The target was sarcosine oxidase subunit gamma, from bacteria.

Target sequence: MNQPRHDPSRHDPPRHDPLGHLALAAKRNDNTDSAGVTMRALPYRPSLILRGESDDTAFLEGCRKALGIDVPLAPGHVAGGDDFTALWLGPSEWLILGRNGRDRLAENLAGCHHALIDNGDGQQVIALSGARAGAVLSKLCPLDLGGPEMDPGRCARSVLAGIGVTIWRGDTGAFQMHVGRSFADYAWRIIADAGLEYGIVAILEDAGSDR

Starting minibinder sequence: GKGKSKGKKPLVLEVFSPKAPNHDVFLKQLEENLEKAKKMDQSESMKKLIKEVEKQIERVKKNPGENSPEFYREVQREILDAFFDYVLDVLKKN

Computed backbone of the complex, before any changes:
Amino acid sequence: MNQPRHDPSRHDPPRHDPLGHLALAAKRNDNTDSAGVTMRALPYRPSLILRGESDDTAFLEGCRKALGIDVPLAPGHVAGGDDFTALWLGPSEWLILGRNGRDRLAENLAGCHHALIDNGDGQQVIALSGARAGAVLSKLCPLDLGGPEMDPGRCARSVLAGIGVTIWRGDTGAFQMHVGRSFADYAWRIIADAGLEYGIVAILEDAGSDR
Amino acid sequence: GKGKSKGKKPLVLEVFSPKAPNHDVFLKQLEENLEKAKKMDQSESMKKLIKEVEKQIERVKKNPGENSPEFYREVQREILDAFFDYVLDVLKKN
Repeated sequence: MNQPRHDPSRHDPPRHDPLGHLALAAKRNDNTDSAGVTMRALPYRPSLILRGESDDTAFLEGCRKALGIDVPLAPGHVAGGDDFTALWLGPSEWLILGRNGRDRLAENLAGCHHALIDNGDGQQVIALSGARAGAVLSKLCPLDLGGPEMDPGRCARSVLAGIGVTIWRGDTGAFQMHVGRSFADYAWRIIADAGLEYGIVAILEDAGSDR
Repeated sequence: GKGKSKGKKPLVLEVFSPKAPNHDVFLKQLEENLEKAKKMDQSESMKKLIKEVEKQIERVKKNPGENSPEFYREVQREILDAFFDYVLDVLKKN
């Protein structure tokens, strides 16, 4: 059996993993090591949904030109570069994070079959970390969080206590939950309720993280 | 130019584990959270958070013999709810 060797989804960790900053902050807050979980509110990130044919070489080349990265083709993989991050959501569907992605993609994909779907209401990003983070999410989410499909660097679309979520596990091992903004209040409360028995540190990261 | 300040210290709110509550330790944690909140900018949502924390501190002080995990969990949930209201208000204003 000669399965094609496909390289691209196992790149160096994304340089703009939003959770990289949180790892440094956690070291400065020593009391967070004693709590079972830390919950963080992350700044809004510009995003859009990209759809197109994964076997269309013109589409893939246009994406690479627009984003400076090869969009991941393997399930649950993430690719990132200086300006953009692409999360695989399905066979012909990606979540694109980054500023100005819509204009660059529209320009470079003009001759290709594609769709760009604006996440106009935006996504709230909730980060969950700590020794009991997996235990908290296991109460709320059907994903096998300890399995290889959720190793650091991987993502999956799932549900969190009945609402849609995209979960990305960053290089530090922390979980990022991307939920629709209208569900953010519910998501915060249900995660907190599941974590109370372990102890919670709740952190608001703000304007000082725009690097 | 002293415009908009960047590099704000993050607001850290520590919620005591209910598994083995100790009334004095729990009360100290609430008072520490209150002091942290008072050092932040005083938006309307922050003022509401401060009032909620003060309310729960008084509730705990008025119940010194209370040891039920449900009592501490209710206190914690009210404070976290107010904190999340503040968080959402801050994030909406980008």

All structures and binding outcomes here were computed, and none was measured in an experiment.

## Mutant 1: P18T

The binder's loop residue P18, which grazed target L196 and E197, became threonine. Affinity was expected to stay about the same. T18 made no lasting contact, while the binder shifted and brought its L80 against target L196. The starting design was retained.

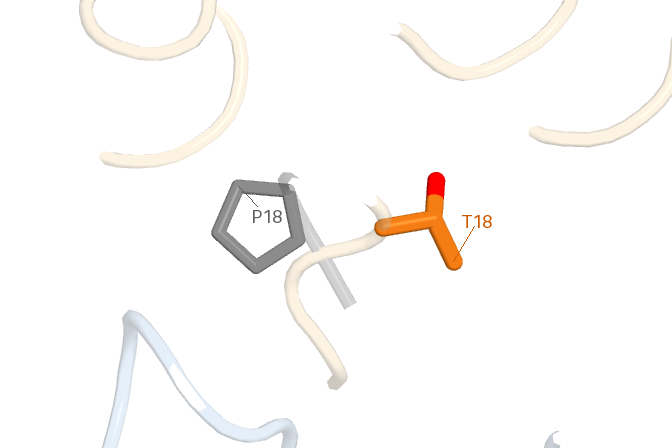
P18T, with the old binder overlaid on the new pose: old side chain gray, new one orange, and no target residue (blue elsewhere) near enough to draw. Dashes in these pictures mark polar contacts in a single prediction; the text follows the consensus of the predictions, so the two can differ.

## Mutant 2: L88D

In the binder's third helix, L88 rested against target D185 and was swapped for aspartate. The swap was expected to enhance affinity and was carried forward. D88 formed a hydrogen bond to target W188, which may have outweighed the cost of placing a negative charge near D185.

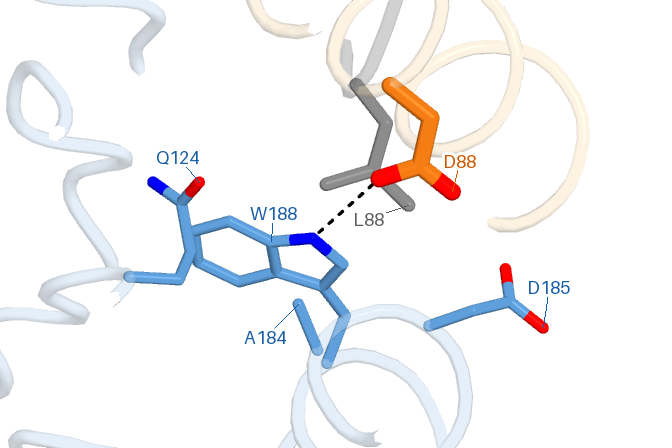
L88D beside target Q124, A184, D185 and W188.

## Mutant 3: F83E and F84L

Two phenylalanines in that helix were swapped together: F83, against target A202 and I203, for glutamate, and F84, against target M39, W188 and A192, for leucine. This mutant was expected to be a far weaker binder than the best design so far. No reliable bound structure emerged. Adding charge and removing aromatic bulk probably suited this nonpolar surface poorly, though neither swap was isolated.

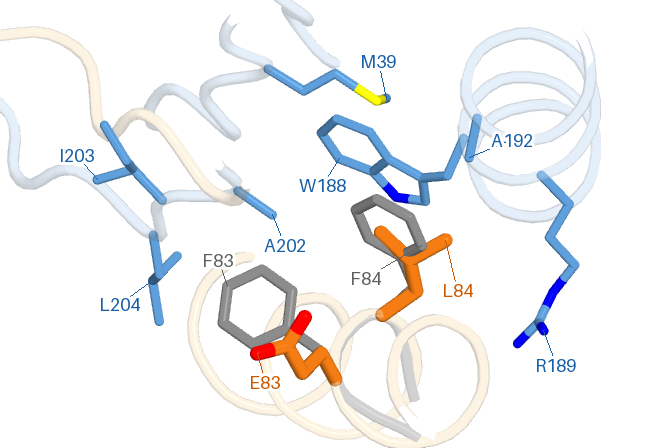
F83E and F84L overlaid on the earlier pose, near target M39, W188, A192, A202 and I203.

## Mutant 4: F16P and L91M

Proline replaced binder F16, a loop residue that brushed target D33 and G199. Methionine replaced helical L91, which touched target L204 and hydrogen-bonded through its backbone to target R181. A stronger binder was expected, and both swaps joined L88D in the best design so far.

M91 kept the backbone bond and reached target A41 and Q124, while P16 only skimmed target S34 and G199. Nearby, binder S17 gained a hydrogen bond to the backbone of target E197 and contact with Y198, and binder K19 settled against E197. Proline may have steadied the loop and flexible methionine may have fitted its site better, but their contributions could not be separated.

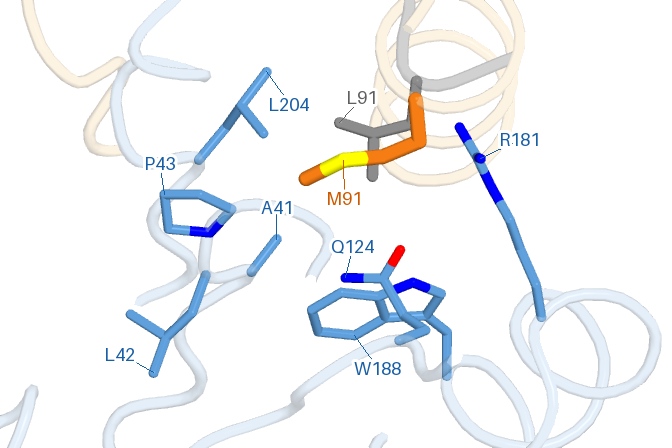
L91M among target A41, Q124, R181 and L204.

## Mutant 5: L13K and D88E

Binder L13, in the first strand, shared a backbone hydrogen bond with target A202 and became lysine. D88, near target D185, became glutamate. Together they were expected to reduce affinity sharply, and the binder could not be placed with confidence. Lysine may have disturbed the strand pairing, or the longer acid may have met more repulsion from D185.

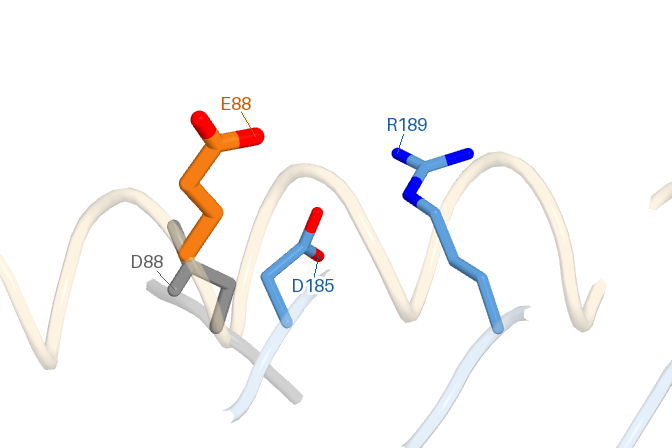
D88E with target D185 and R189.

## Mutant 6: S17D

Aspartate replaced binder S17, the loop residue that bonded to the backbone of target E197 and touched Y198. The result was expected to be a much weaker binder, with no dependable model of the complex. A likely reason was that aspartate could not donate a hydrogen bond as serine could, and brought negative charge toward E197.

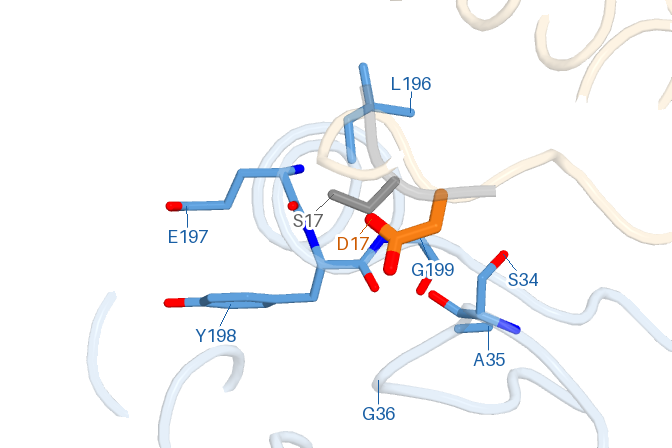
S17D overlaid on the earlier pose, near target E197, Y198 and G199.

## Mutant 7: P16L and L80F

Binder P16, lightly touching target S34 and G199, became leucine. Helical L80, in slight contact with target A192, L196, I200 and A202, became phenylalanine. The pair was expected to reduce affinity greatly.

F80 pressed against L196, I200 and A202, but the binder lost its K19 salt bridge to target E197, its Q76 hydrogen bond to target L196 and its M91 contact with target A41. The bulkier ring or a loosened loop could have unsettled these other sites.

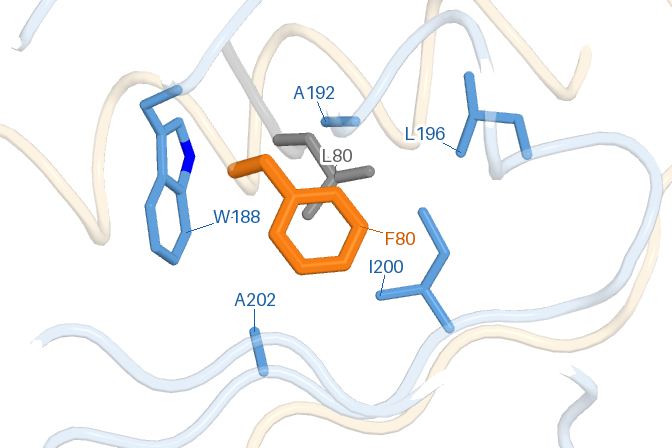
L80F beside target A192, L196, I200 and A202.

## Mutant 8: S17M

Binder S17, the partner of target E197 and Y198, was next swapped for methionine. A far weaker binder was expected, and its placement was uncertain. Since methionine is neutral, charge alone could not explain this position's sensitivity. Serine's small size and hydroxyl group probably mattered.

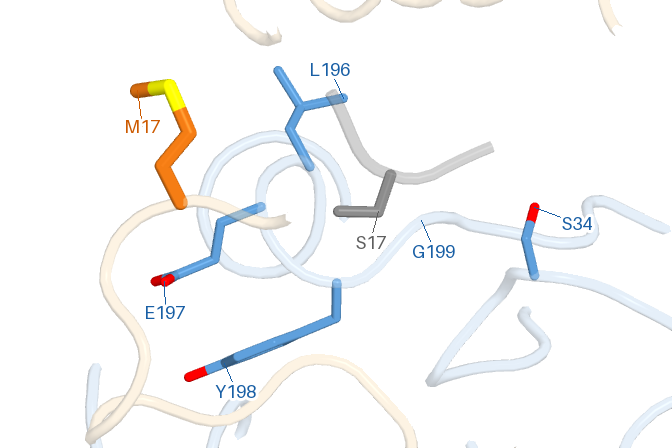
S17M overlaid on the earlier pose, near target S34, E197 and Y198.

## Mutant 9: L13Y and P16T

Tyrosine replaced binder L13, backbone-paired with target A202, and threonine replaced P16, which skimmed target S34 and G199. These swaps were expected to reduce affinity markedly. The binder shifted, leaving Y13 only grazing A202 and T16 grazing target S34 and I200. Binder L11 and S17 lost their hydrogen bonds to target L204 and E197, and binder K19 no longer lay against E197. Strand and loop seemed to have slipped together.

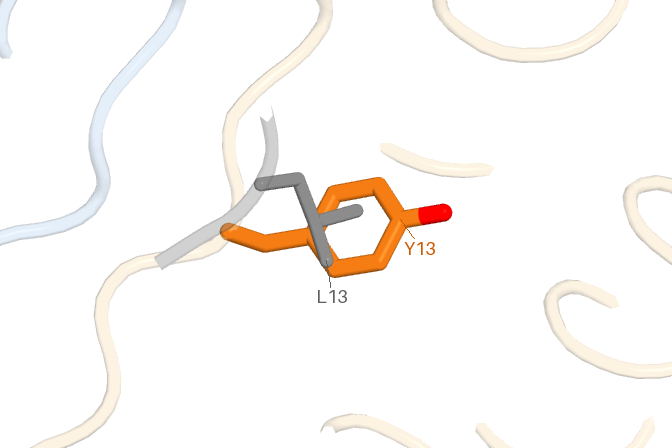
L13Y, with the old binder overlaid on the new pose and no target residue within drawing range.

## Mutant 10: E14K and S17D

The binder's strand residue E14, lying against target V201, became lysine, while S17, bonded to target E197, became aspartate. This mutant was expected to be a much weaker binder. K14 still touched V201, but the binder moved, D17 made no bond to E197, and binder Q76 lost its bond to target L196. S17D had been damaging alone, so the charge reversal at position 14 could not be judged.

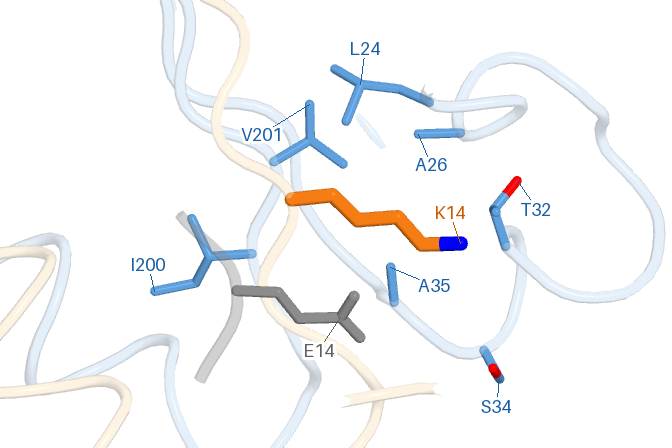
E14K near target S34, A35, I200 and V201.

## Mutant 11: F84Y

Tyrosine added a hydroxyl to binder F84, whose ring sat against target M39, W188 and A192. The swap was expected to reduce affinity. Y84 kept W188 but traded M39 and A192 for target A184 and D185, hydrogen-bonding to the latter's backbone. The new bond apparently did not repay the loss of the original nonpolar fit.

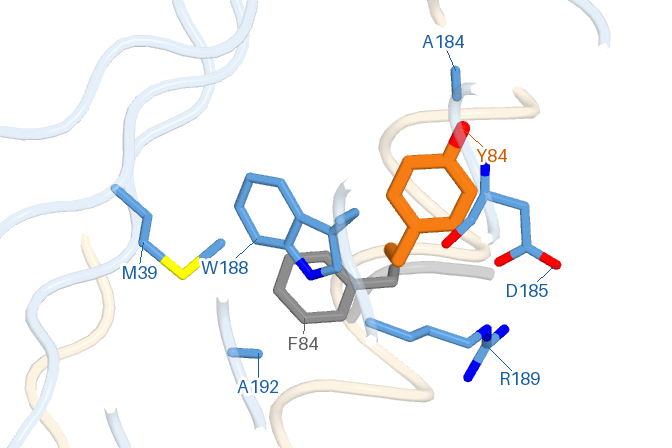
F84Y among target M39, A184, D185, W188 and A192.

## Mutant 12: E14Y

Binder E14, against target V201, was swapped for tyrosine. A large reduction in affinity was expected. Y14 left V201 for target S34 and A35, hydrogen-bonding to S34. Binder K8 gained a backbone bond to target D206, while binder Q76 lost its bond to target L196. The ring may have fitted poorly beside the paired strands, though the contacts did not explain so large an effect.

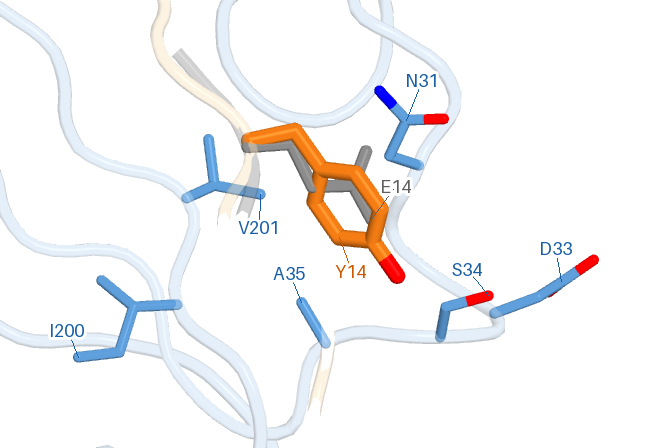
E14Y with target S34, A35 and V201.

## Mutant 13: K4I

Binder K4, a loop residue without a stable target contact, became isoleucine. No appreciable change in affinity was expected, and the swap was not kept. I4 merely brushed target D210, suggesting that this position contributed little.

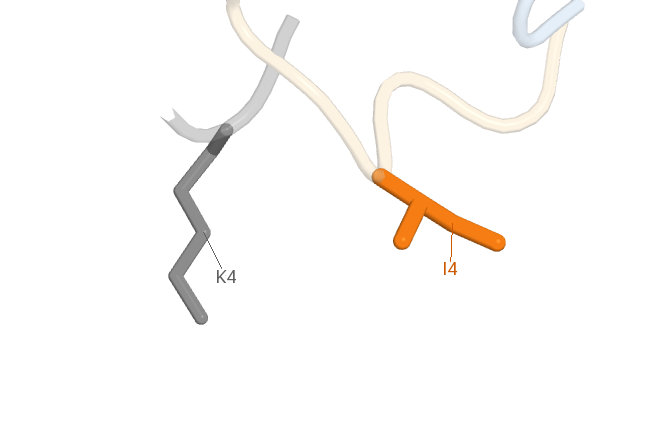
K4I, with the old binder overlaid on the new pose and no target residue close enough to show.

## Mutant 14: E14N and S17Y

Asparagine replaced binder E14, against target V201, and tyrosine replaced S17, beside target E197 and Y198. The combination was expected to be a far weaker binder and yielded no trustworthy complex. Losing the small serine was a plausible cause, though E14N may have contributed.

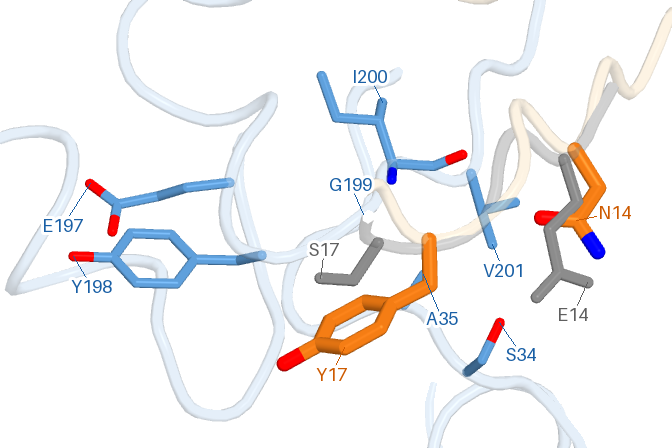
E14N and S17Y overlaid on the earlier pose, near target E197, Y198 and V201.

## Mutant 15: Q76N and D81F

In the binder's third helix, Q76 touched target L196 and hydrogen-bonded to its backbone, while D81 formed a salt bridge with target R189. They became asparagine and phenylalanine, respectively. The swaps were expected to enhance affinity, making this the best design so far.

The shorter N76 only just reached L196, and F81 lay against R189. An aromatic ring can pair favorably with arginine's flat, charged end, which may have offset the lost polar contacts, but neither swap was tested alone.

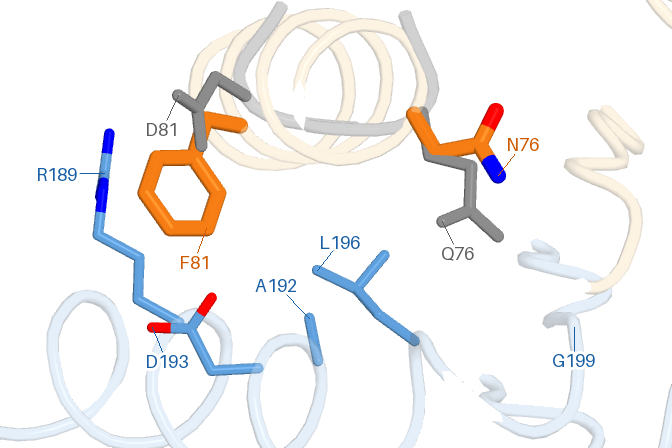
Q76N and D81F with target R189, D193 and L196.

## Mutant 16: F83I

Isoleucine replaced binder F83, which covered target A202 and I203. The swap was expected to reduce affinity substantially. I83 touched A202 and target L204, while binder V90 lost its contact with L204. New contacts from binder P10, L11 and L80 did not compensate, suggesting that the broad ring seated the helix better than a branched side chain.

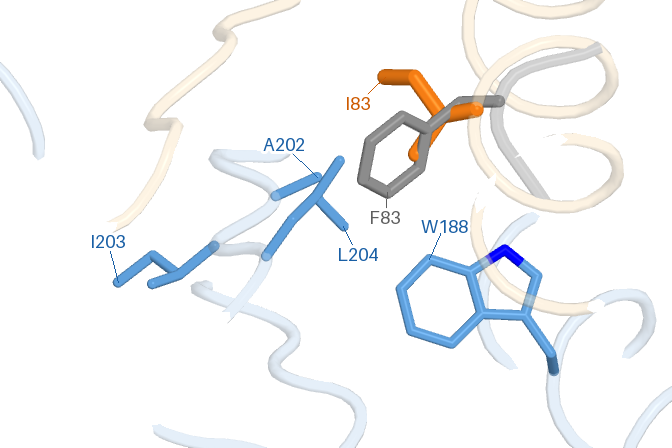
F83I beside target W188, A202, I203 and L204.

## Mutant 17: K19P and V90I

The binder's loop residue K19, salt-bridged to target E197, became proline, and helical V90, against target L204, became isoleucine. A much weaker binder was expected, with no reliable bound arrangement. Proline removed the positive charge and may have bent the loop, although crowding by I90 was also possible.

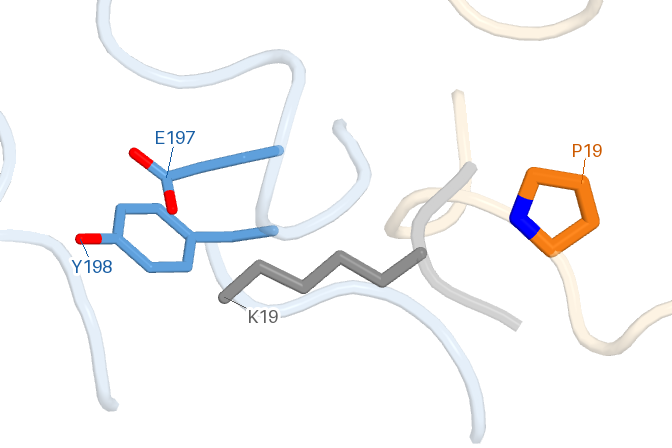
K19P overlaid on the earlier pose, near target E197 and Y198.

## What the predictions favored

Mutant 15 was the best design overall. It carried F16P, Q76N, D81F, L88D and L91M, and was expected to be a far stronger binder than the starting design.

Final sequence: GKGKSKGKKPLVLEVPSPKAPNHDVFLKQLEENLEKAKKMDQSESMKKLIKEVEKQIERVKKNPGENSPEFYREVNREILFAFFDYVDDVMKKN

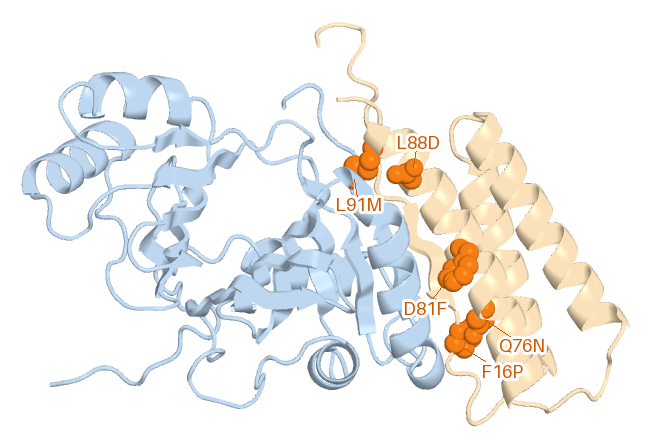
The final complex, with the target pale blue, the binder pale orange and side chains changed from the start as orange spheres.

The predictions favored a binder strand whose L11, L13 and V15 paired through their backbones with target L204, A202 and I200. In the following loop, they favored a small hydrogen-bond donor at S17 and a positive K19, both facing target E197. Proline at 16 belonged to this arrangement, although positions 16 and 19 were only changed alongside others.

On the binder's helix, the preferred side chains were phenylalanine at 83, against target A202 and I203, and at 84, against target M39, W188 and A192. Binder Y86, V87 and V90 covered target L204, while binder R77 and D85 formed salt bridges with target D193 and R189. F81 and M91 supplied nonpolar contacts, but each arrived with a second swap. D88 was favored over leucine, though it kept no steady contact in the final model.

The predictions argued against larger or charged replacements for S17, tyrosine at 14 or 84, and isoleucine at 83. They repeatedly disfavored mutants that gained a local contact while displacing established ones along the strand, loop or helix.